Side-chain requirements of a minibinder against a Flavobacterium NAD-binding domain

The binder covers a surface where helices, strands and loops of the target bring isoleucines and phenylalanines together, with polar side chains alongside. The target is an aspartate/homoserine dehydrogenase NAD-binding domain-containing protein from Flavobacterium, possibly represented here by a single domain.

Target sequence: MSVTKINLVLFGIGNVGSAFINQVIKQQQSLLQEKNIELVFAIITNSTLAFFEREGQKNRWDADFTKSPAPFTIQNIIDYSKEAELENLIAIDATTSAEIVNSYDLLLENNFDILSVNSNSTIQEPEVTPVNLINQIIQIAEHYETQKRQIA

The starting 91-residue minibinder: SKEQKKLAEELEYLGFGFIFPVANRINYEEAAKLAKKALEIVEKLKSFPDLVRQVLNLIISIYEILIEQGKNVEKYKKIVEKAKKLKEKFQ

Structure prediction before any mutation:
Amino acid sequence: MSVTKINLVLFGIGNVGSAFINQVIKQQQSLLQEKNIELVFAIITNSTLAFFEREGQKNRWDADFTKSPAPFTIQNIIDYSKEAELENLIAIDATTSAEIVNSYDLLLENNFDILSVNSNSTIQEPEVTPVNLINQIIQIAEHYETQKRQIA
Amino acid sequence: SKEQKKLAEELEYLGFGFIFPVANRINYEEAAKLAKKALEIVEKLKSFPDLVRQVLNLIISIYEILIEQGKNVEKYKKIVEKAKKLKEKFQ
């Protein structure tokens, strides 16, 4: 059984986004062990900054703050996803930004799936809990695995 | 103030630029070591309630996972209680 790696891209680390982060961290090991699904946050953002999961150094807290996050733009997100050759991309929109909703088509064109809890979106999820979002991510991951087997 | 704003920036970068990525790679013990530094910064902060709560929630989650794994349970329980009390100060 191969492991399905899911690259999560989280827009917004307010109350909803931070709760989602915490729930994913709590469930990562069980999802990997029990379902062969590896959930990894590739990117998280606030309104101005994007934090990229690059090659992290465990004990470099005091080493170099100049390698800080980049300004948050949708193009920076897409550019990073291509540079890092990320697959199985799921964007979670936990913002209240209409501007980010206007970028959904561009994200879809660049191979992102989207789960939205943004009230400005016509594709918003009707129930906004971290557990429900993770259950939807699991369903998407299972579809990725089914598609991979059909191609092979 | 300038000093408070600089401390908040350091907390944000430490929390989301270092602690979170390390925990995201399922290295909770190393993330917990970095979290000690973040707690020291929170003790010096007088404001920035949203940032402080977000970082403290992450830190608490990491320590609670380690407690569940049976690692340094009594020590980490004390840290979790300290972090929860700090979070209450930032409504």

The binder's first helix lays aromatic side chains against target Ile13, Ile21, Ile25, Phe41, Ile44 and Phe51. The following loop and the second and third helices meet target Asn22, Ile25, Gln28 and Gln29. All structures and effects come from comparing computer-modelled interfaces, not from measurement.

(1) Binder tyrosine 13 goes to valine, valine 22 to leucine and glutamine 54 to glutamate. Tyr13 rests on target Phe51, Phe65 and Pro69, Gln54 hydrogen-bonds to the backbone of target Ile13, and Val22 has no stable partner. Computed binding goes down, so the starting sequence remains the working design. Glu54 bonds to the backbone of target Gly14 instead, while Val13 no longer reaches target Phe51, a possible cost of its shorter side chain.

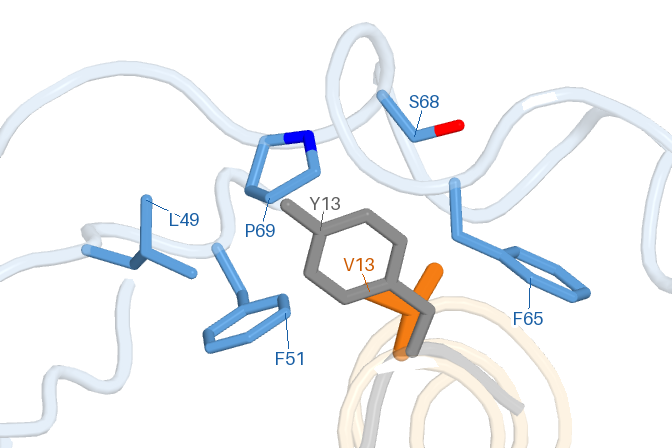
Binder tyrosine 13 (gray, old) to valine (orange, new), with target Phe51, Phe65 and Pro69 in blue. These views use one predicted model apiece and draw its polar contacts as dashes; a bond that most other predictions lack is treated as absent in the text.

(2) The binder's first helix takes glutamate 12 to tryptophan, phenylalanine 20 to asparagine and alanine 23 to aspartate. Glu12 hydrogen-bonds to target Asn46 and touches Phe51, Phe20 sits among target Ile21, Ile25, Phe41 and Ile44, and Ala23 grazes target Ile25 and Gln28. The combination is predicted to be severely damaging. No reliable binding pose emerges; placing an amide and a charge together beside hydrophobic residues may be responsible.

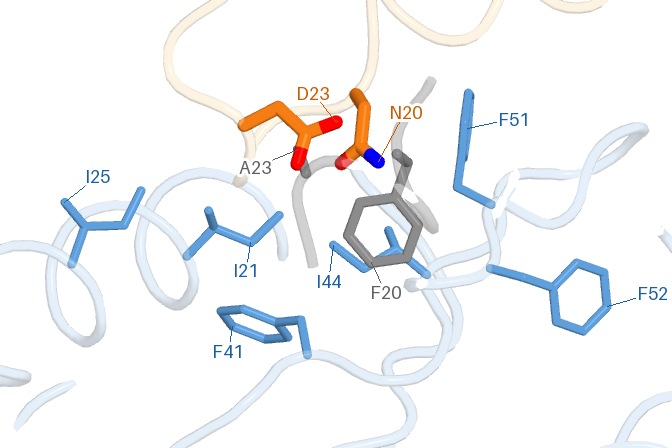
Binder phenylalanine 20 to asparagine and alanine 23 to aspartate, with target Ile21, Ile25, Phe41 and Ile44.

(3) This design changes binder asparagine 24 to arginine, tyrosine 28 to alanine and glutamine 54 to histidine. Each original residue hydrogen-bonds to the target backbone, at Phe41, Ile25 and Ile13 respectively, and Asn24 also bonds to target Gln28. Computed binding goes down steeply. The binder cannot be placed with confidence, perhaps because the replacements cannot reproduce those directional bonds.

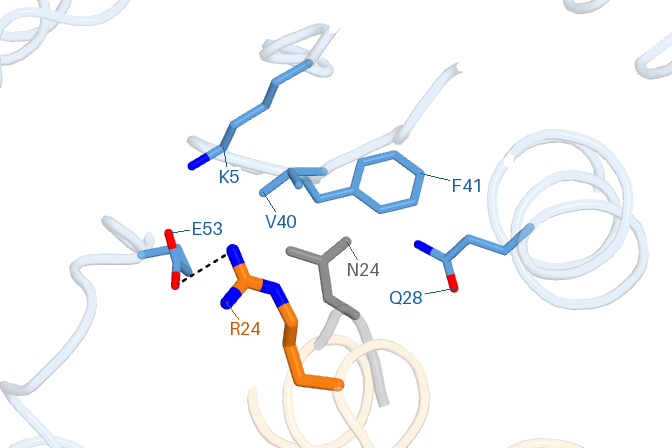
Binder asparagine 24 to arginine, with target Gln28, Val40 and Phe41.

(4) Binder leucine 14 goes to isoleucine, phenylalanine 20 to tyrosine, arginine 25 to lysine and leucine 58 to alanine. Phe20 occupies the hydrophobic patch around target Phe41, Arg25 forms a salt bridge with target Glu53, and the leucines make little or no target contact. The set is predicted to be highly damaging. Although most of these mutations are conservative, the pose becomes uncertain, leaving no contacts to explain why.

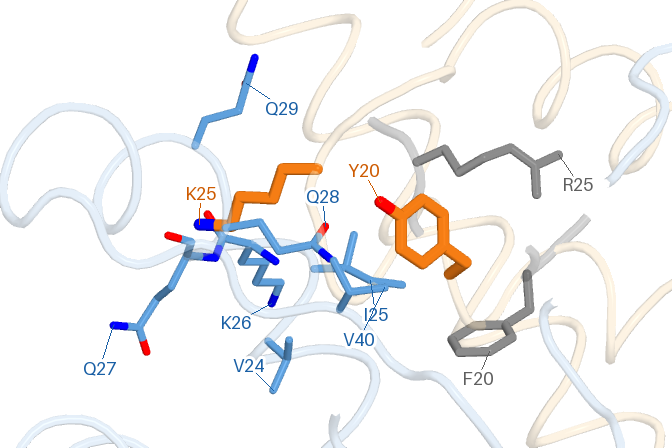
Binder phenylalanine 20 to tyrosine and arginine 25 to lysine, overlaid on the earlier pose, with target Ile25, Gln28 and Val40.

(5) In the binder's first helix, tyrosine 13 goes to methionine and phenylalanine 16 to tryptophan. Tyr13 lies against target Phe51, Phe65 and Pro69, and Phe16 against target Ile13, Ile44 and Phe51. Computed binding goes up sharply, and this becomes the working design. Trp16 keeps the old partners and adds target Ser18 and Ile21, whereas Met13 retains only target Pro69. The larger indole ring probably fills this surface better, though neither mutation is tested alone.

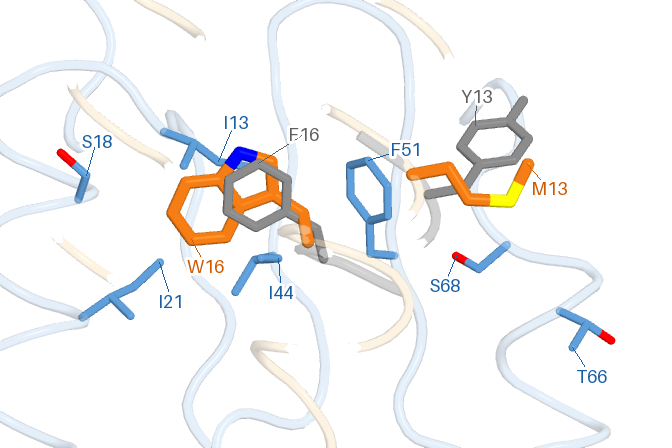
Binder phenylalanine 16 to tryptophan and tyrosine 13 to methionine, with target Ile13, Ser18, Ile21, Ile44 and Phe51.

(6) The binder mutations are glutamate 12 to aspartate, phenylalanine 18 to leucine, arginine 25 to tryptophan and tyrosine 28 to tryptophan. On the target, Glu12 bonds to Asn46, Phe18 brushes Trp61 and Phe65, Arg25 pairs with Glu53, and Tyr28 holds Ile25. Computed binding drops greatly. The model settles on no dependable arrangement; tryptophan's inability to form the salt bridge is one possible cause.

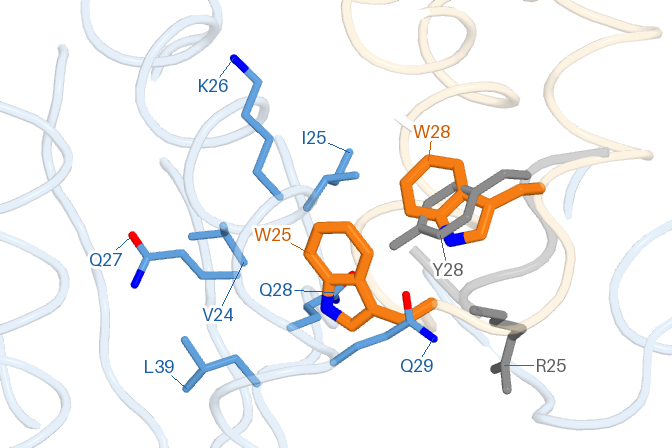
Binder arginine 25 and tyrosine 28, each to tryptophan, overlaid on the earlier pose, with target Ile25, Gln28 and Gln29.

(7) Binder glutamate 12 goes to arginine and glycine 17 to glutamate. Glu12 contacts target Asn46 and Phe51, while Gly17 only skims that ring. The pair is predicted to be damaging. Arg12 finds no lasting partner, and Glu17 presses on target Phe51 as binder Trp16 loses target Ile44 and Phe51. A side chain at position 17 may crowd the neighbouring tryptophan.

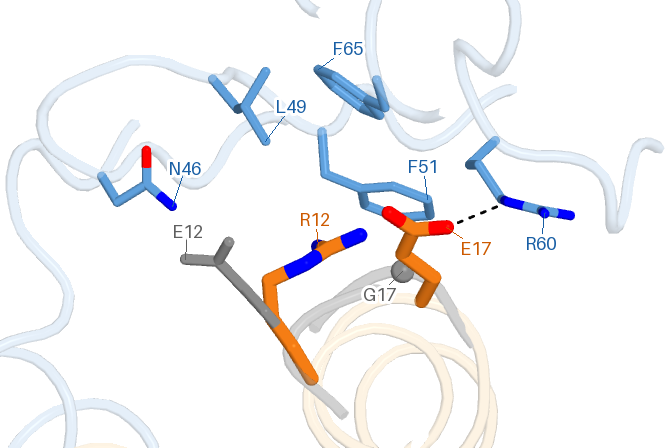
Binder glycine 17 to glutamate and glutamate 12 to arginine, with target Asn46, Phe51 and Arg60.

(8) Here binder asparagine 24 goes to aspartate, arginine 25 to serine and leucine 58 to valine. Asn24 bonds to target Gln28 and the Phe41 backbone, Arg25 pairs with target Glu53, and Leu58 lies at the edge of target Asn22 and Ile25. Computed binding goes down markedly. No trustworthy pose results, plausibly because aspartate lacks the amide's hydrogen-bond donor and serine lacks arginine's charge.

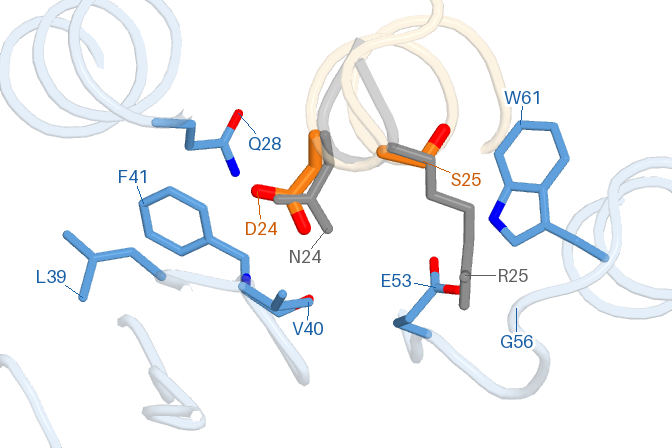
Binder asparagine 24 to aspartate and arginine 25 to serine, overlaid on the earlier pose, with target Gln28, Phe41 and Glu53.

(9) The binder takes glutamate 12 to glycine, phenylalanine 18 to leucine, serine 61 to phenylalanine and isoleucine 65 to valine. Glu12 meets target Asn46 and Phe51, Ile65 on the third helix covers target Ile25 and Lys26, and Phe18 and Ser61 make only marginal contact. These mutations are predicted to be very damaging. The complex is too uncertain to interpret, although glycine could destabilize the first helix.

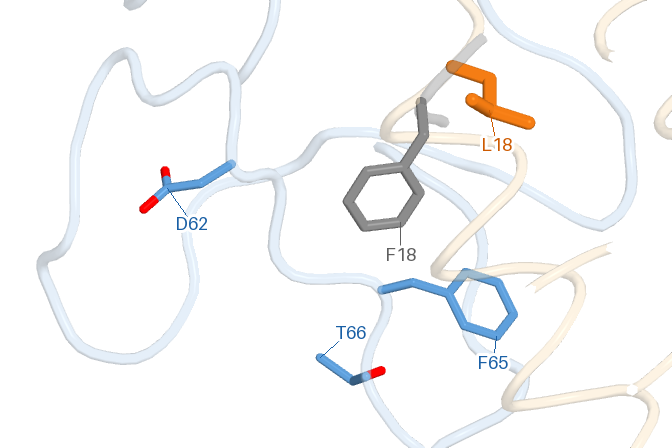
Binder phenylalanine 18 to leucine, with target Asp62, Phe65 and Thr66.

(10) Binder lysine 2 goes to glutamate, phenylalanine 20 to glutamine and isoleucine 26 to methionine. Lys2 has no regular target contact, Phe20 lies on target Ile21, Ile25, Phe41 and Ile44, and loop residue Ile26 touches target Gln29. The combination is predicted to be advantageous and is carried forward. Met26 spreads across target Gln28, Gln29 and Leu32, while Gln20 keeps only target Phe41 and Ile44. Methionine's longer reach may offset the reduced packing at position 20.

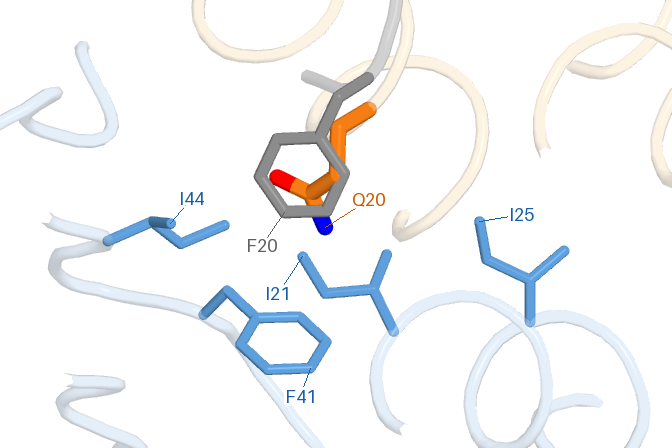
Binder phenylalanine 20 to glutamine, with target Ile21, Ile25, Phe41 and Ile44.

(11) This design changes binder lysine 6 to arginine, glutamate 12 to phenylalanine, glutamine 20 to phenylalanine and lysine 85 to arginine. Glu12 contacts target Asn46 and Phe51, Gln20 contacts target Phe41 and Ile44, and neither lysine engages the target steadily. Computed binding goes up, and all these mutations enter the working design. Phe12 gives up the hydrogen bond and rests on target Ile13 and Phe51, while Phe20 regains target Ile21 and Ile25. Broader hydrophobic burial is the likely reason, but the rings' contributions cannot be separated.

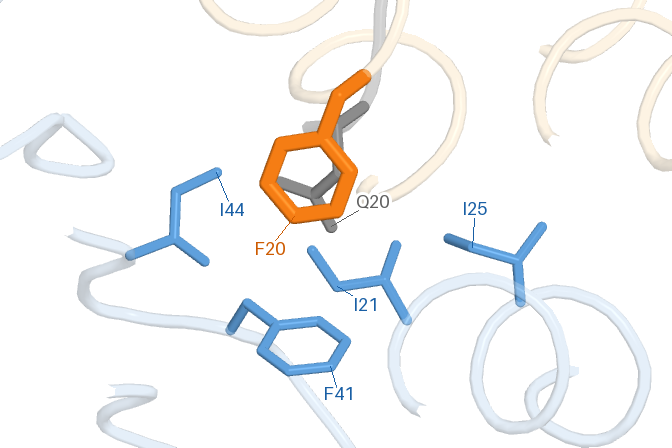
Binder glutamine 20 to phenylalanine, with target Ile21, Ile25, Phe41 and Ile44.

(12) Binder tryptophan 16 goes to tyrosine and leucine 58 to phenylalanine. Trp16 spans target Ile13, Ser18, Ile21, Ile44 and Phe51, while Leu58 scarcely reaches target Asn22. Computed binding goes down. Tyr16 loses target Ser18 and Ile21, and Phe58 gains target Ile21 and Asn22. Packing from the third helix apparently does not replace the reach of the indole.

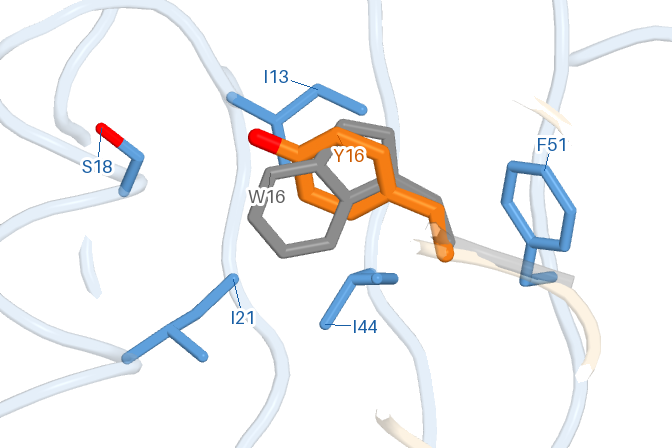
Binder tryptophan 16 to tyrosine, with target Ile13, Ser18, Ile21, Ile44 and Phe51.

(13) The binder mutations are proline 21 to arginine and aspartate 50 to leucine, at positions that lightly touch target Glu53 and Asn15 respectively. Together they are predicted to be damaging. Arg21 forms a salt bridge with target Glu53, but binder Gln54 exchanges its contacts with target Gly14 and Asn15 for a bond to the Ile13 backbone. That rearrangement may outweigh the new charge pair, though the contacts give no clear answer.

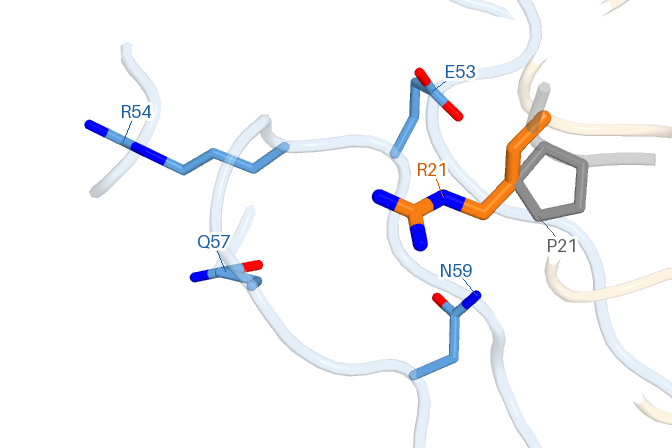
Binder proline 21 to arginine, with target Glu53 and Arg54.

(14) Along the binder's first helix, glycine 17 goes to alanine, phenylalanine 18 to leucine, phenylalanine 20 to alanine and proline 21 to aspartate. Phe18 leans on target Trp61 and Phe65, Phe20 fills the patch around target Phe41, and Gly17 and Pro21 make only glancing contact. Computed binding falls far below that of the working design. The binder shifts, Leu18 and Asp21 lack stable partners, and binder Ile19 moves onto target Ile21 and Ile44. Removing both rings probably helps to unseat the helix.

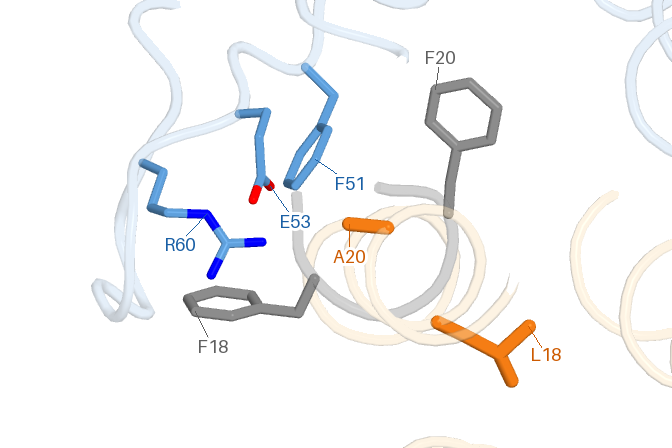
Binder phenylalanine 20 to alanine and phenylalanine 18 to leucine, with the old binder overlaid on the new pose beside target Phe51, Glu53 and Arg60.

(15) Binder asparagine 24 goes to threonine and tyrosine 28 to histidine. Asn24 bonds to target Gln28 and the Phe41 backbone, while Tyr28 now only grazes target Ile25, Gln28 and Gln29. The pair is predicted to be strongly damaging. Thr24 touches target Ile25 and Phe41 and keeps its backbone bond to target Gln28, but the amide's bonds disappear and His28 disengages. Nonpolar packing seems a poor substitute for those bonds.

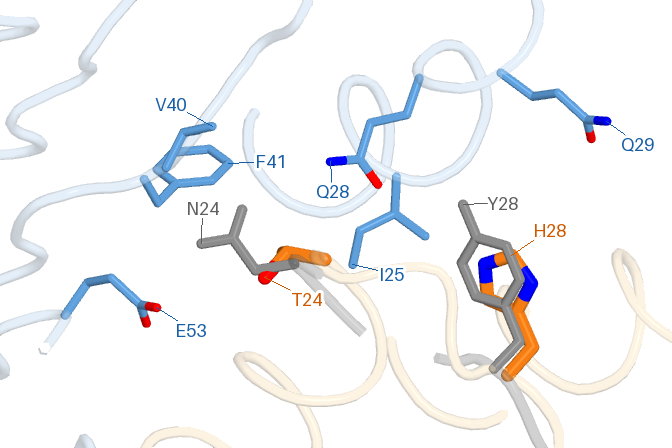
Binder asparagine 24 to threonine and tyrosine 28 to histidine, with target Ile25, Gln28 and Phe41.

(16) This design changes binder phenylalanine 12 to alanine and leucine 58 to isoleucine. Phe12 covers target Ile13 and Phe51, and Leu58 just reaches target Asn22. Computed binding goes down by a wide margin. Ala12 has no persistent contact, while Ile58 adds packing against target Ile21 and Asn22, which makes the missing ring the likelier cause.

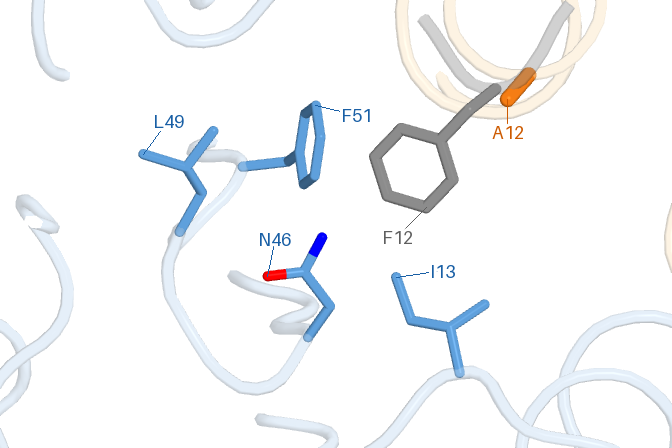
Binder phenylalanine 12 to alanine, with target Ile13, Asn46 and Phe51.

(17) Binder tyrosine 28 goes to arginine and glutamine 54 to asparagine. Tyr28 sits loosely by target Ile25, Gln28 and Gln29, while Gln54 lies against target Gly14 and Ser18 and bonds to Asn15. The change is predicted to be severely damaging. Arg28 bonds to target Gln29, but the shorter Asn54 loses target Gly14, and binder Phe20 loses target Ile25. Looser packing may contribute, although these modest shifts do not fully explain so large an effect.

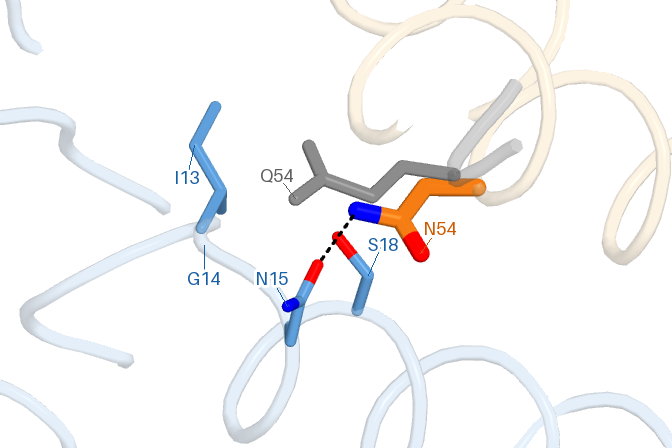
Binder glutamine 54 to asparagine, with target Gly14, Asn15 and Ser18.

The best overall is design 11, with computed binding far above that of the start: SEEQKRLAEELFMLGWGFIFPVANRMNYEEAAKLAKKALEIVEKLKSFPDLVRQVLNLIISIYEILIEQGKNVEKYKKIVEKAKRLKEKFQ

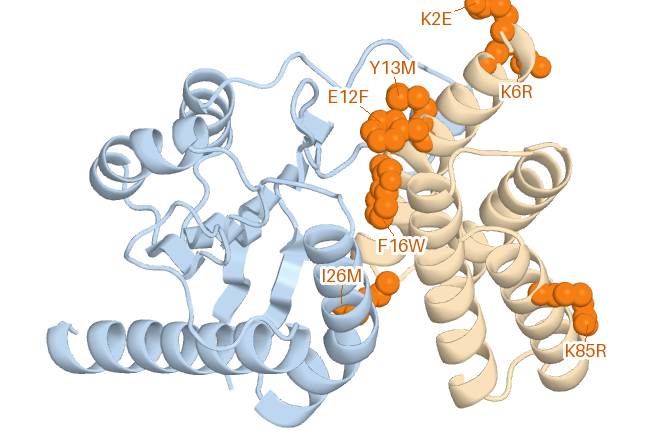
The final complex, with the target pale blue, the binder pale orange and side chains that differ from the start as orange spheres.

The predictions favor a binder whose first helix presents large aromatic side chains: Phe12 against target Ile13 and Phe51, Trp16 extending from those residues to target Ser18, Ile21 and Ile44, and Phe18 against target Trp61 and Phe65. Binder Phe20 covers target Ile21, Ile25, Phe41 and Ile44 most fully, although glutamine is accommodated there in one favorable combination. Flexible methionines suit binder position 13, by target Phe51 and Pro69, and position 26, by target Gln28 and Gln29.

Around this core, the predictions favor specific polar partners: binder Asn24 for target Gln28 and the Phe41 backbone, Arg25 for target Glu53, and Gln54 for target Gly14, Asn15 and Ser18. They disfavor designs that shrink the aromatic anchors, replace the amides at binder positions 24 and 54, or give up binder Gly17, Pro21 or Tyr28, even when a new salt bridge or hydrogen bond appears. Because every design combines mutations, each preference for a single position remains an inference.